# Shaping a nanobody against a Kineococcus excisionase family protein

The target is an excisionase family DNA binding protein from Kineococcus xinjiangensis, or possibly one domain of it.

Target sequence: MVGMTRHLDALFDCYGPHLTINDLMAILGVSRATAYKLVQHGEVPAYRVGSSWLILRDEVREHLAAGSNQTGGQPALGEGDSDPA

Its site is largely helical, with adjoining loops. The binder was a nanobody, numbered here sequentially rather than by an antibody scheme.

Starting nanobody: QVQLQESGGGLVQAGGSLRLSCAASGTLFIVNAEGWYRQAPGKEREFVAAIPNEGRTNYADSVKGRFTISRDNAKNTVYLQMNSLKPEDTAVYYCAVLLIPGGTLTYYDYWGQGTQVTVSS

The two are predicted to dock like this:
Amino acid sequence: MVGMTRHLDALFDCYGPHLTINDLMAILGVSRATAYKLVQHGEVPAYRVGSSWLILRDEVREHLAAGSNQTGGQPALGEGDSDPA
Amino acid sequence: QVQLQESGGGLVQAGGSLRLSCAASGTLFIVNAEGWYRQAPGKEREFVAAIPNEGRTNYADSVKGRFTISRDNAKNTVYLQMNSLKPEDTAVYYCAVLLIPGGTLTYYDYWGQGTQVTVSS
Repeated sequence: MVGMTRHLDALFDCYGPHLTINDLMAILGVSRATAYKLVQHGEVPAYRVGSSWLILRDEVREHLAAGSNQTGGQPALGEGDSDPA
Repeated sequence: QVQLQESGGGLVQAGGSLRLSCAASGTLFIVNAEGWYRQAPGKEREFVAAIPNEGRTNYADSVKGRFTISRDNAKNTVYLQMNSLKPEDTAVYYCAVLLIPGGTLTYYDYWGQGTQVTVSS
């Protein structure tokens, strides 16, 4: 459960140690504009290198993991709260 | 609520094949990744295979070339085709689904109950 066996880990292990903006779009399910905004506003950890961004896979993974630990219960998926079957 | 149900486990001779299925129910139409994990008695749960919504599949080194993960989005089902099975593959196999809702920075893992795979020598 803790650490090395989260399914979050397996998603990120599908990617190399540096993420492109396209990788971030795929991981988070967001548009290119949103991915750049998340990086530019510091909502996703990244480092500015010249005119581009260095995005470290493991830092992004742990950033998401920290949010998970603050949830008190299971999330609702929106359109299907009426019937689990 | 997301529910995952594995099936297709069982007893098989070494060299044989099994196909595991993981059916998702609830409102799980868009997920970020599906995966398979296994846990043998007395060992930590280990990664087997993952298939992200976009991007390439990934496999543990111990199963590369023998196992294939695939997904049928119309059925909300992910599969693990296991060929050339070895006694070392004996374990409870779990499917998992990762969801990052609406591009939030909060993630949720959903896990199945597990299905036993036993490979006899």

The starting design gathered CDR1, CDR3 and framework residues around target H7. CDR2 lay against target C14 and Y15, while CDR3 also covered a hydrophobic patch including target L8, L28 and L64.

All structures and binding effects were computed, and none was checked by experiment. Each variant changed the reference, meaning the best nanobody so far, and was compared with it.

## E34H, G35Y, V97H and Y108V

The predicted effect of E34H, G35Y, V97H and Y108V was to weaken binding. No reliable pose emerged. In the reference, the backbone of binder G35 in CDR1 hydrogen-bonded to target H7, while the other three residues made little or no contact. Tyrosine may have crowded H7, but no single change could be blamed.

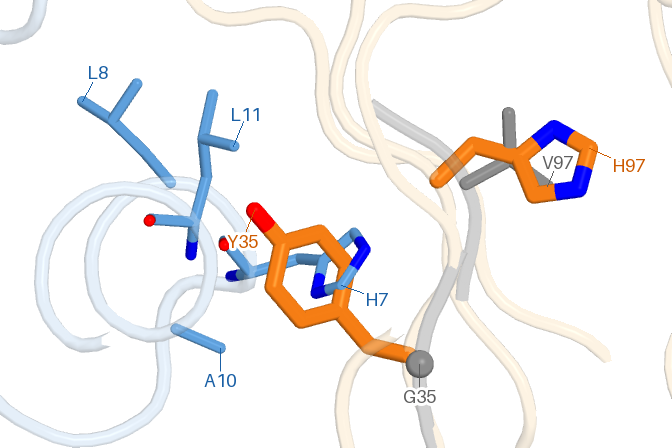
G35Y and V97H overlaid on the earlier pose near target H7, L8 and L11, with old side chains gray, new ones orange and target residues blue. Only one of the repeated predictions is pictured each time, with dashes for its possible hydrogen bonds; the discussion ignores those that don't recur across predictions.

## Y107D

Upon Y107D, the complex was predicted to form less readily. This CDR3 tyrosine had rested against target L8, L64, A65 and S68, and the aspartate variant could not be placed with confidence. A short, charged side chain is probably a poor substitute for a broad ring on such a hydrophobic surface.

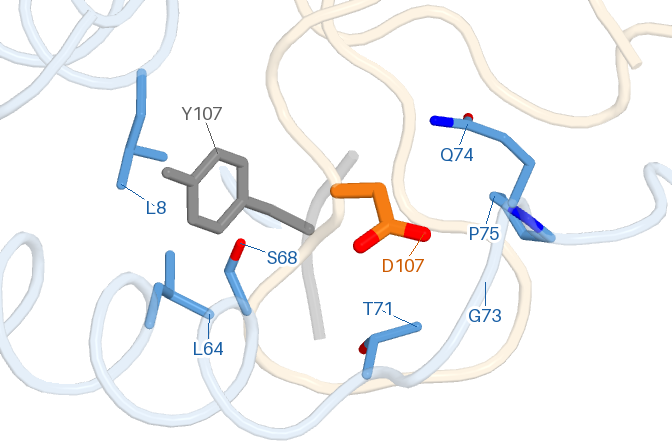
Y107D overlaid on the earlier pose, with target L8, L64 and S68.

## D109L

D109L left the nanobody's predicted hold on the target looser than the reference's. The CDR3 aspartate had hydrogen-bonded to the backbone of target H7, which a leucine side chain cannot do. The new pose was uncertain, but the result suggested that this position needed a hydrogen-bond acceptor.

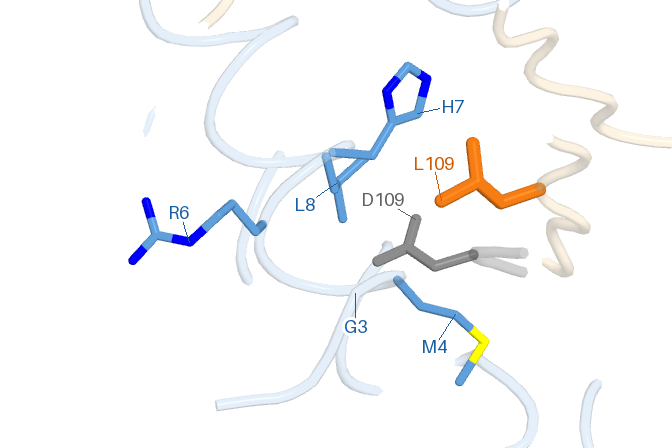
D109L beside target R6, H7 and L8.

## G35Y, N58H, I100R and L105Y

Together, G35Y, N58H, I100R and L105Y decreased the nanobody's predicted affinity. No dependable pose was found. Binder G35 had bonded to target H7, and binder N58 had touched target C14. In CDR3, I100 and L105 had both covered target L28, where added charge or bulk may have fitted badly. The starting design remained the reference.

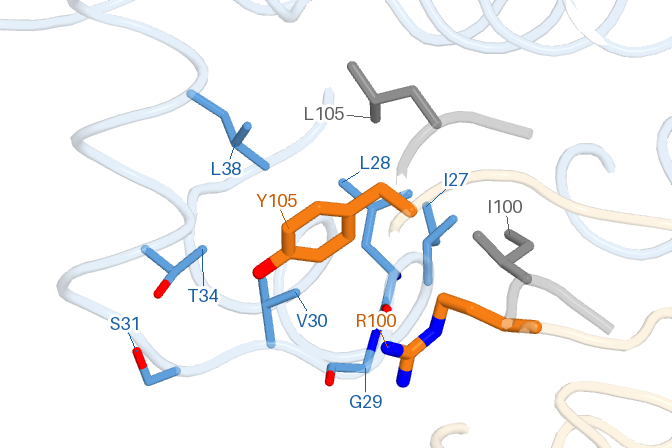
L105Y and I100R overlaid on the earlier pose, around target I27, L28 and L38.

## E34D, E54D, R56K and N58A

What E34D, E54D, R56K and N58A did, by prediction, was strengthen binding. In CDR2, R56 had only grazed target C14, whereas K56 lay against target Y15 and formed a salt bridge with target D23. Binder D54 kept a hydrogen bond to Y15 and settled against it and target A26, despite approaching the like charge of D23.

Binder A58 still touched target C14, and position 34 stayed marginal. Elsewhere, binder P52 gained contact with target L11 and Y15, and binder L105 with target L38. A closer CDR2 fit was a plausible cause, though the changes were not separated. All four entered the reference.

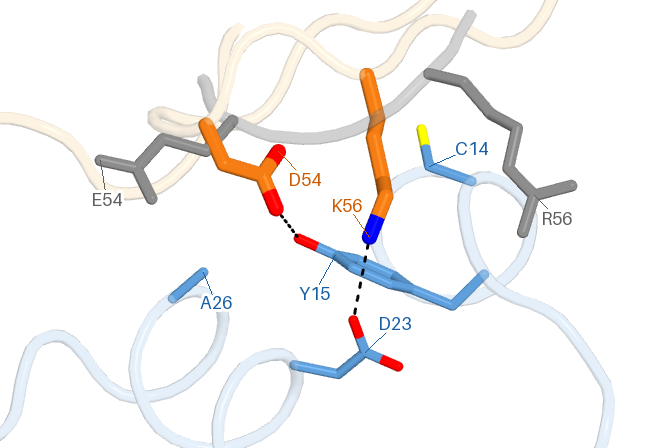
E54D and R56K with target C14, Y15, D23 and A26.

## D34N, P52L, D54E and L105V

With D34N, P52L, D54E and L105V, the complex was expected to form less readily. Its arrangement could not be established. Leucine may have crowded the spot where binder P52 met target L11, C14 and Y15, and glutamate may have disturbed the fit of binder D54. Valine would also reach less far than binder L105 toward target L28, V44 and L64.

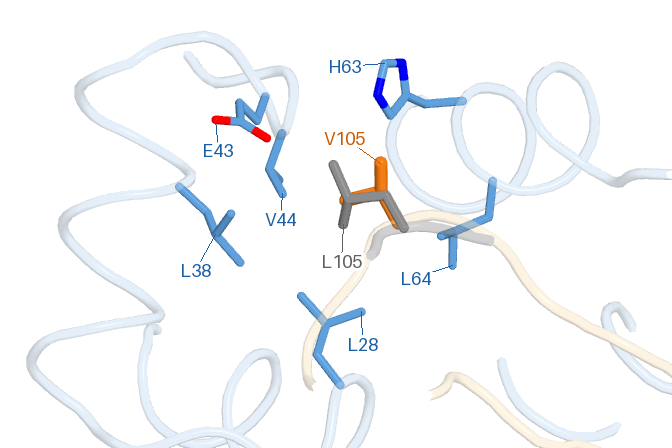
L105V among target L28, L38, V44 and L64.

## K56F, A96Y, Y107L and D109Y

K56F, A96Y, Y107L and D109Y left the predicted hold far looser. No trustworthy pose remained. Phenylalanine could not keep the salt bridge from binder K56 to target D23, and leucine lacked the ring and hydroxyl of binder Y107, which by then hydrogen-bonded to target Q70. Binder A96 and D109 both adjoined target H7, where two tyrosines may have been too bulky.

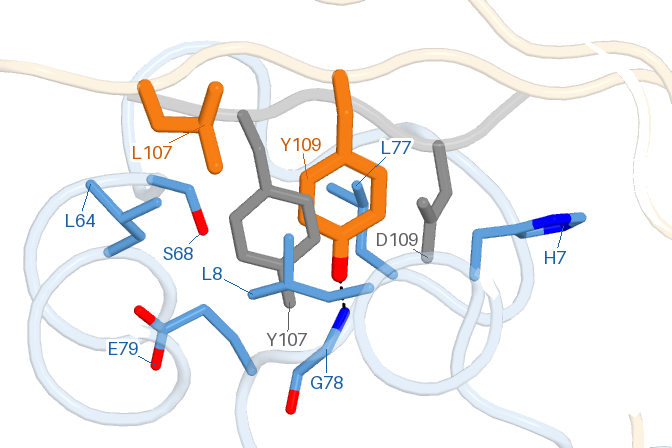
Y107L and D109Y near target H7, L8, L64 and S68.

## G35R, L105K, Y108W and Y110L

The combination of G35R, L105K, Y108W and Y110L sharply decreased predicted affinity. The variant had no well-defined placement. Long, charged side chains replaced binder G35, beside target H7, and binder L105, on the hydrophobic patch, and either could have been disruptive. Binder Y108 had only brushed target N69, while binder Y110 had leaned on target G73.

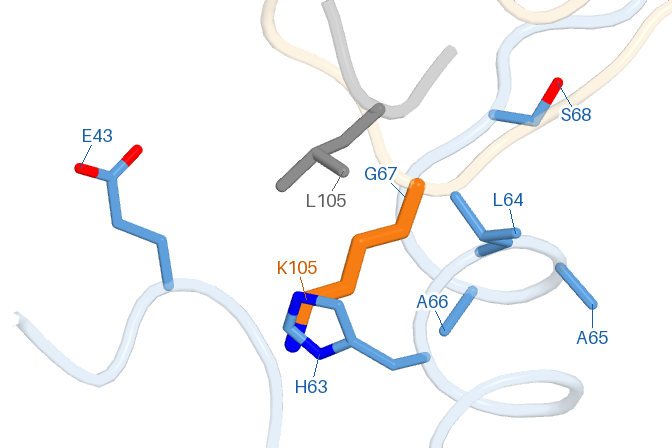
L105K overlaid on the earlier pose, near target E43, H63 and L64.

## P52A and N53S

The computed effect of P52A and N53S was to strengthen binding greatly. In CDR2, A52 kept proline's contacts with target C14 and Y15 but gave up target L11. Binder N53 had made no lasting contact, whereas S53 hydrogen-bonded to the backbone of target A26. Binder K56 and A58 also reached target C14 and D13, respectively, although binder A33 lost its backbone bond to target H7.

The smaller residues may have let the loop seat better, but their shares were unknown. Both were carried forward.

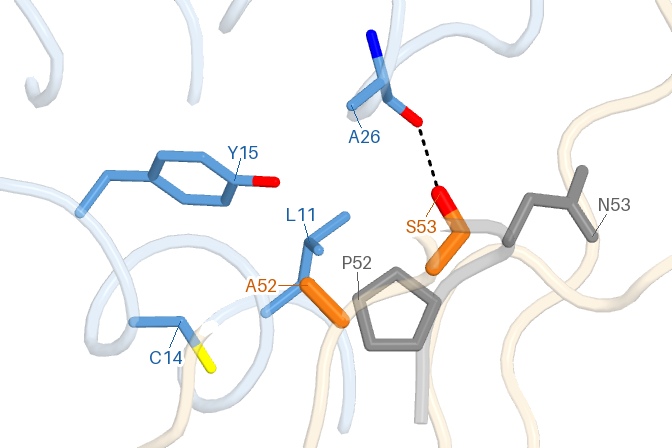
P52A and N53S with target L11, C14, Y15 and A26.

## D34E, K56R, T57I and Y108T

Upon D34E, K56R, T57I and Y108T, the modelled complex formed less readily. Binder R56 preserved lysine's contacts, including the salt bridge to target D23, and positions 34 and 57 stayed peripheral. Binder T108 lost tyrosine's faint touch on target G73 to P75, and binder Y107 slipped off target L64. These modest differences did not clearly explain the result.

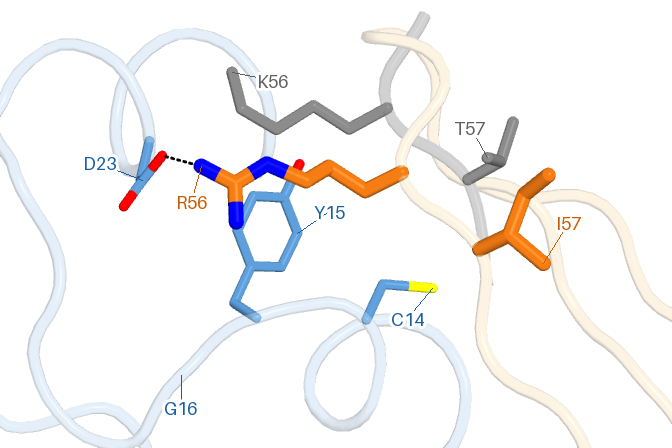
K56R and T57I near target C14, Y15 and D23.

## I51F, D54G, L98Y and P101G

I51F, D54G, L98Y and P101G made the expected hold much looser. No convincing pose was obtained. Glycine removed the side chain that binder D54 had set against target Y15 and A26, and tyrosine may have overfilled the space of CDR3 L98 beside target H7 and L8. Binder I51 and P101 had scarcely met the target, though they could have shaped their loops.

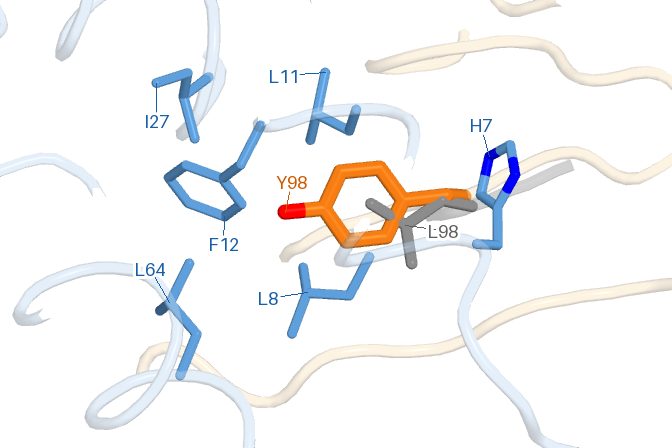
L98Y among target H7, L8, L11 and I27.

## I51V, L98I, P101M and T106S

Within the nanobody, I51V, L98I, P101M and T106S did not appreciably alter predicted affinity. Binder I98 contacted target H7 and L8 as leucine had, suggesting tolerance for a similar aliphatic side chain. Binder M101 reached target P75 and E79, and binder S106 met target S68, but binder Y107 lost its backbone bond to S68. Extra contacts brought no net gain, so the reference stood.

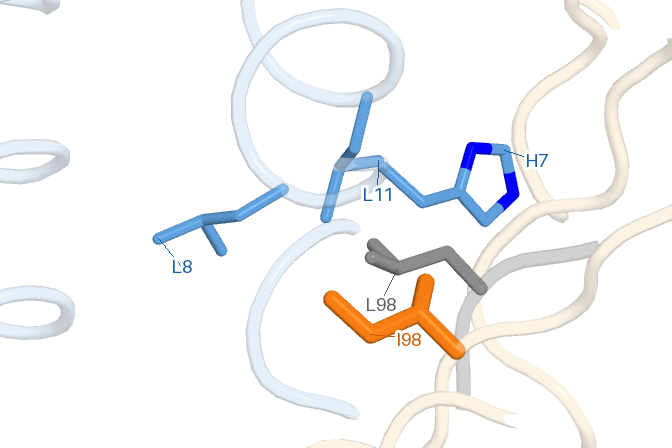
L98I with target H7, L8 and L11.

## A52F

What A52F did in the model was weaken binding severely. Binder A52 had sat against target C14 and Y15, whereas phenylalanine met target A10, L11 and C14 in a shifted pose. Binder A50 lost target A10, and binder D54 no longer rested on target Y15. The ring apparently needed more room than this spot offered and displaced its CDR2 neighbors.

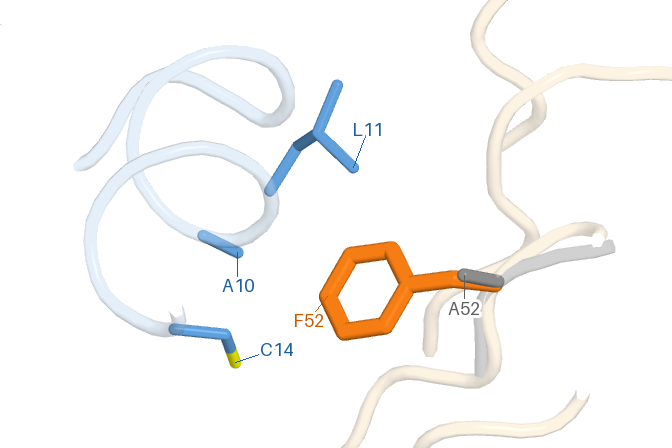
A52F with target A10, L11 and C14, the old binder overlaid on the new pose.

## D109E

Upon D109E, the complex was predicted to form more readily. In the reference, binder D109 by now only skimmed target T5, H7 and L8. Glutamate lay against target R6 and H7 and hydrogen-bonded to the backbone of H7 and L8. Binder A33 regained its bond to H7, and framework Y37 reached target T5.

The extra methylene probably brought the carboxylate within reach of backbone NH groups, which often lack partners at the start of a helix. This variant became the reference.

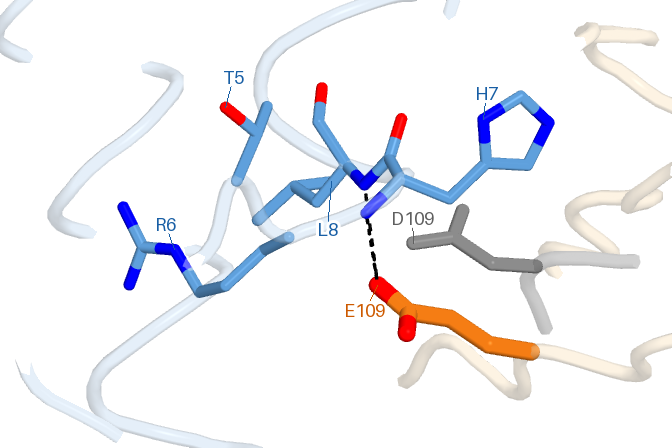
D109E beside target T5, R6, H7 and L8.

## L98H

L98H left the computed hold far looser than the reference's. Binder L98 had nestled against target H7, L8 and L11, while histidine merely grazed H7. Binder A33 and G35 both lost their backbone bonds to H7. A flat, polar ring seemed unable to replace leucine's hydrophobic fit, and the disturbance spread to CDR1.

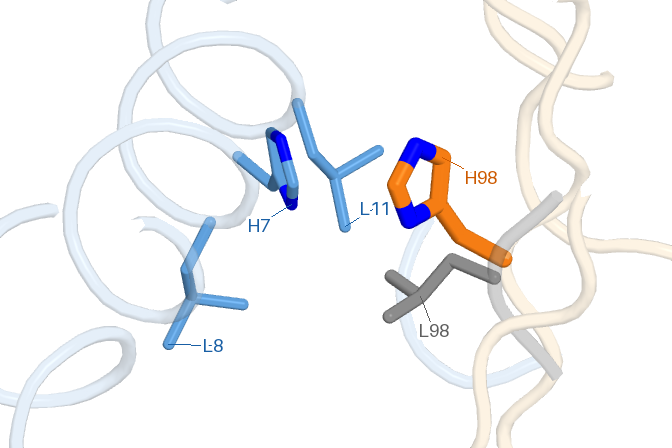
L98H with target H7, L8 and L11.

## N32A

The N32A change left predicted affinity about the same. In CDR1, N32 had hydrogen-bonded to the backbone of target I27, whereas alanine only brushed target L11 and I27. That bond evidently added little, perhaps because water could replace it. The reference kept asparagine.

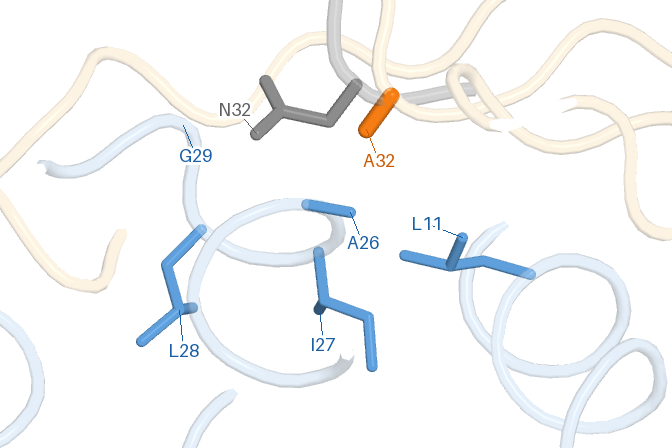
N32A near target L11, A26 and I27.

## L28K, I51L, L98F and G102R

The predicted effect of L28K, I51L, L98F and G102R was to weaken binding greatly. Binder F98 touched target H7, L8 and L11, as leucine had, but binder A33 lost its bond to H7. Binder positions 28, 51 and 102 made little or no contact before or after. The ring may have distorted the fit around H7, although the contacts did not account well for so large a loss.

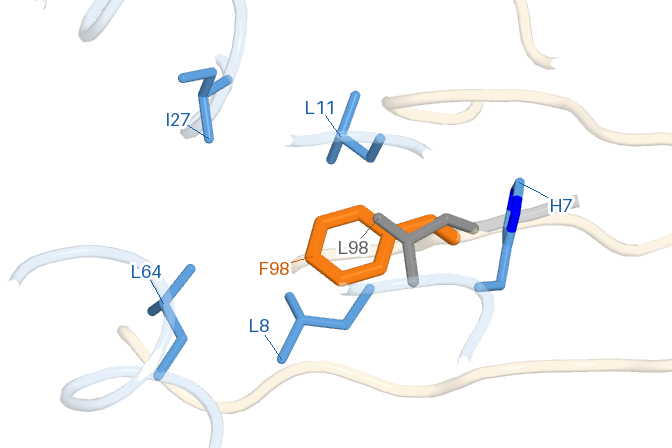
L98F among target H7, L8, L11 and L64.

## The resulting nanobody

The best design carried E34D, P52A, N53S, E54D, R56K, N58A and D109E. It had a confidently modelled interface and was predicted to bind far better than the start.

Final sequence: QVQLQESGGGLVQAGGSLRLSCAASGTLFIVNADGWYRQAPGKEREFVAAIASDGKTAYADSVKGRFTISRDNAKNTVYLQMNSLKPEDTAVYYCAVLLIPGGTLTYYEYWGQGTQVTVSS

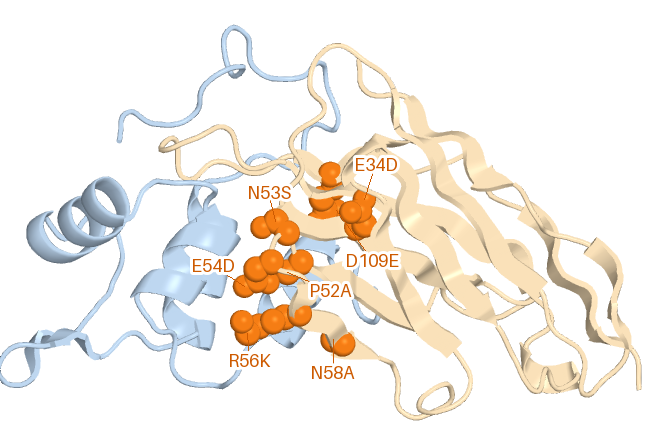
The whole final complex, with the target pale blue, the binder pale orange and side chains differing from the start as orange spheres.

## What this target wants from a binder

The predictions favored a close fit around target H7, built from the backbones of binder A33, G35 and A96 and the side chain of Y37. Binder position 109 did best with glutamate, which reached the target backbone. Position 98 suited leucine and appeared to tolerate isoleucine. Every variant with a ring at 98 or a large residue at 35 fared worse, though only L98H was tested alone.

Against target C14, Y15, D23 and A26, the models favored a compact CDR2: alanine at 52 and 58, serine at 53 and aspartate at 54 for hydrogen bonds, and lysine at 56 for the salt bridge. These preferences came from grouped changes.

Over target L8, L28 and L64, the predictions favored keeping binder I100, L105 and Y107 as hydrophobic cover. The clearest things to avoid were a bulky ring at binder position 52, a polar ring at 98, a short charged residue at 107 and loss of the carboxylate at 109.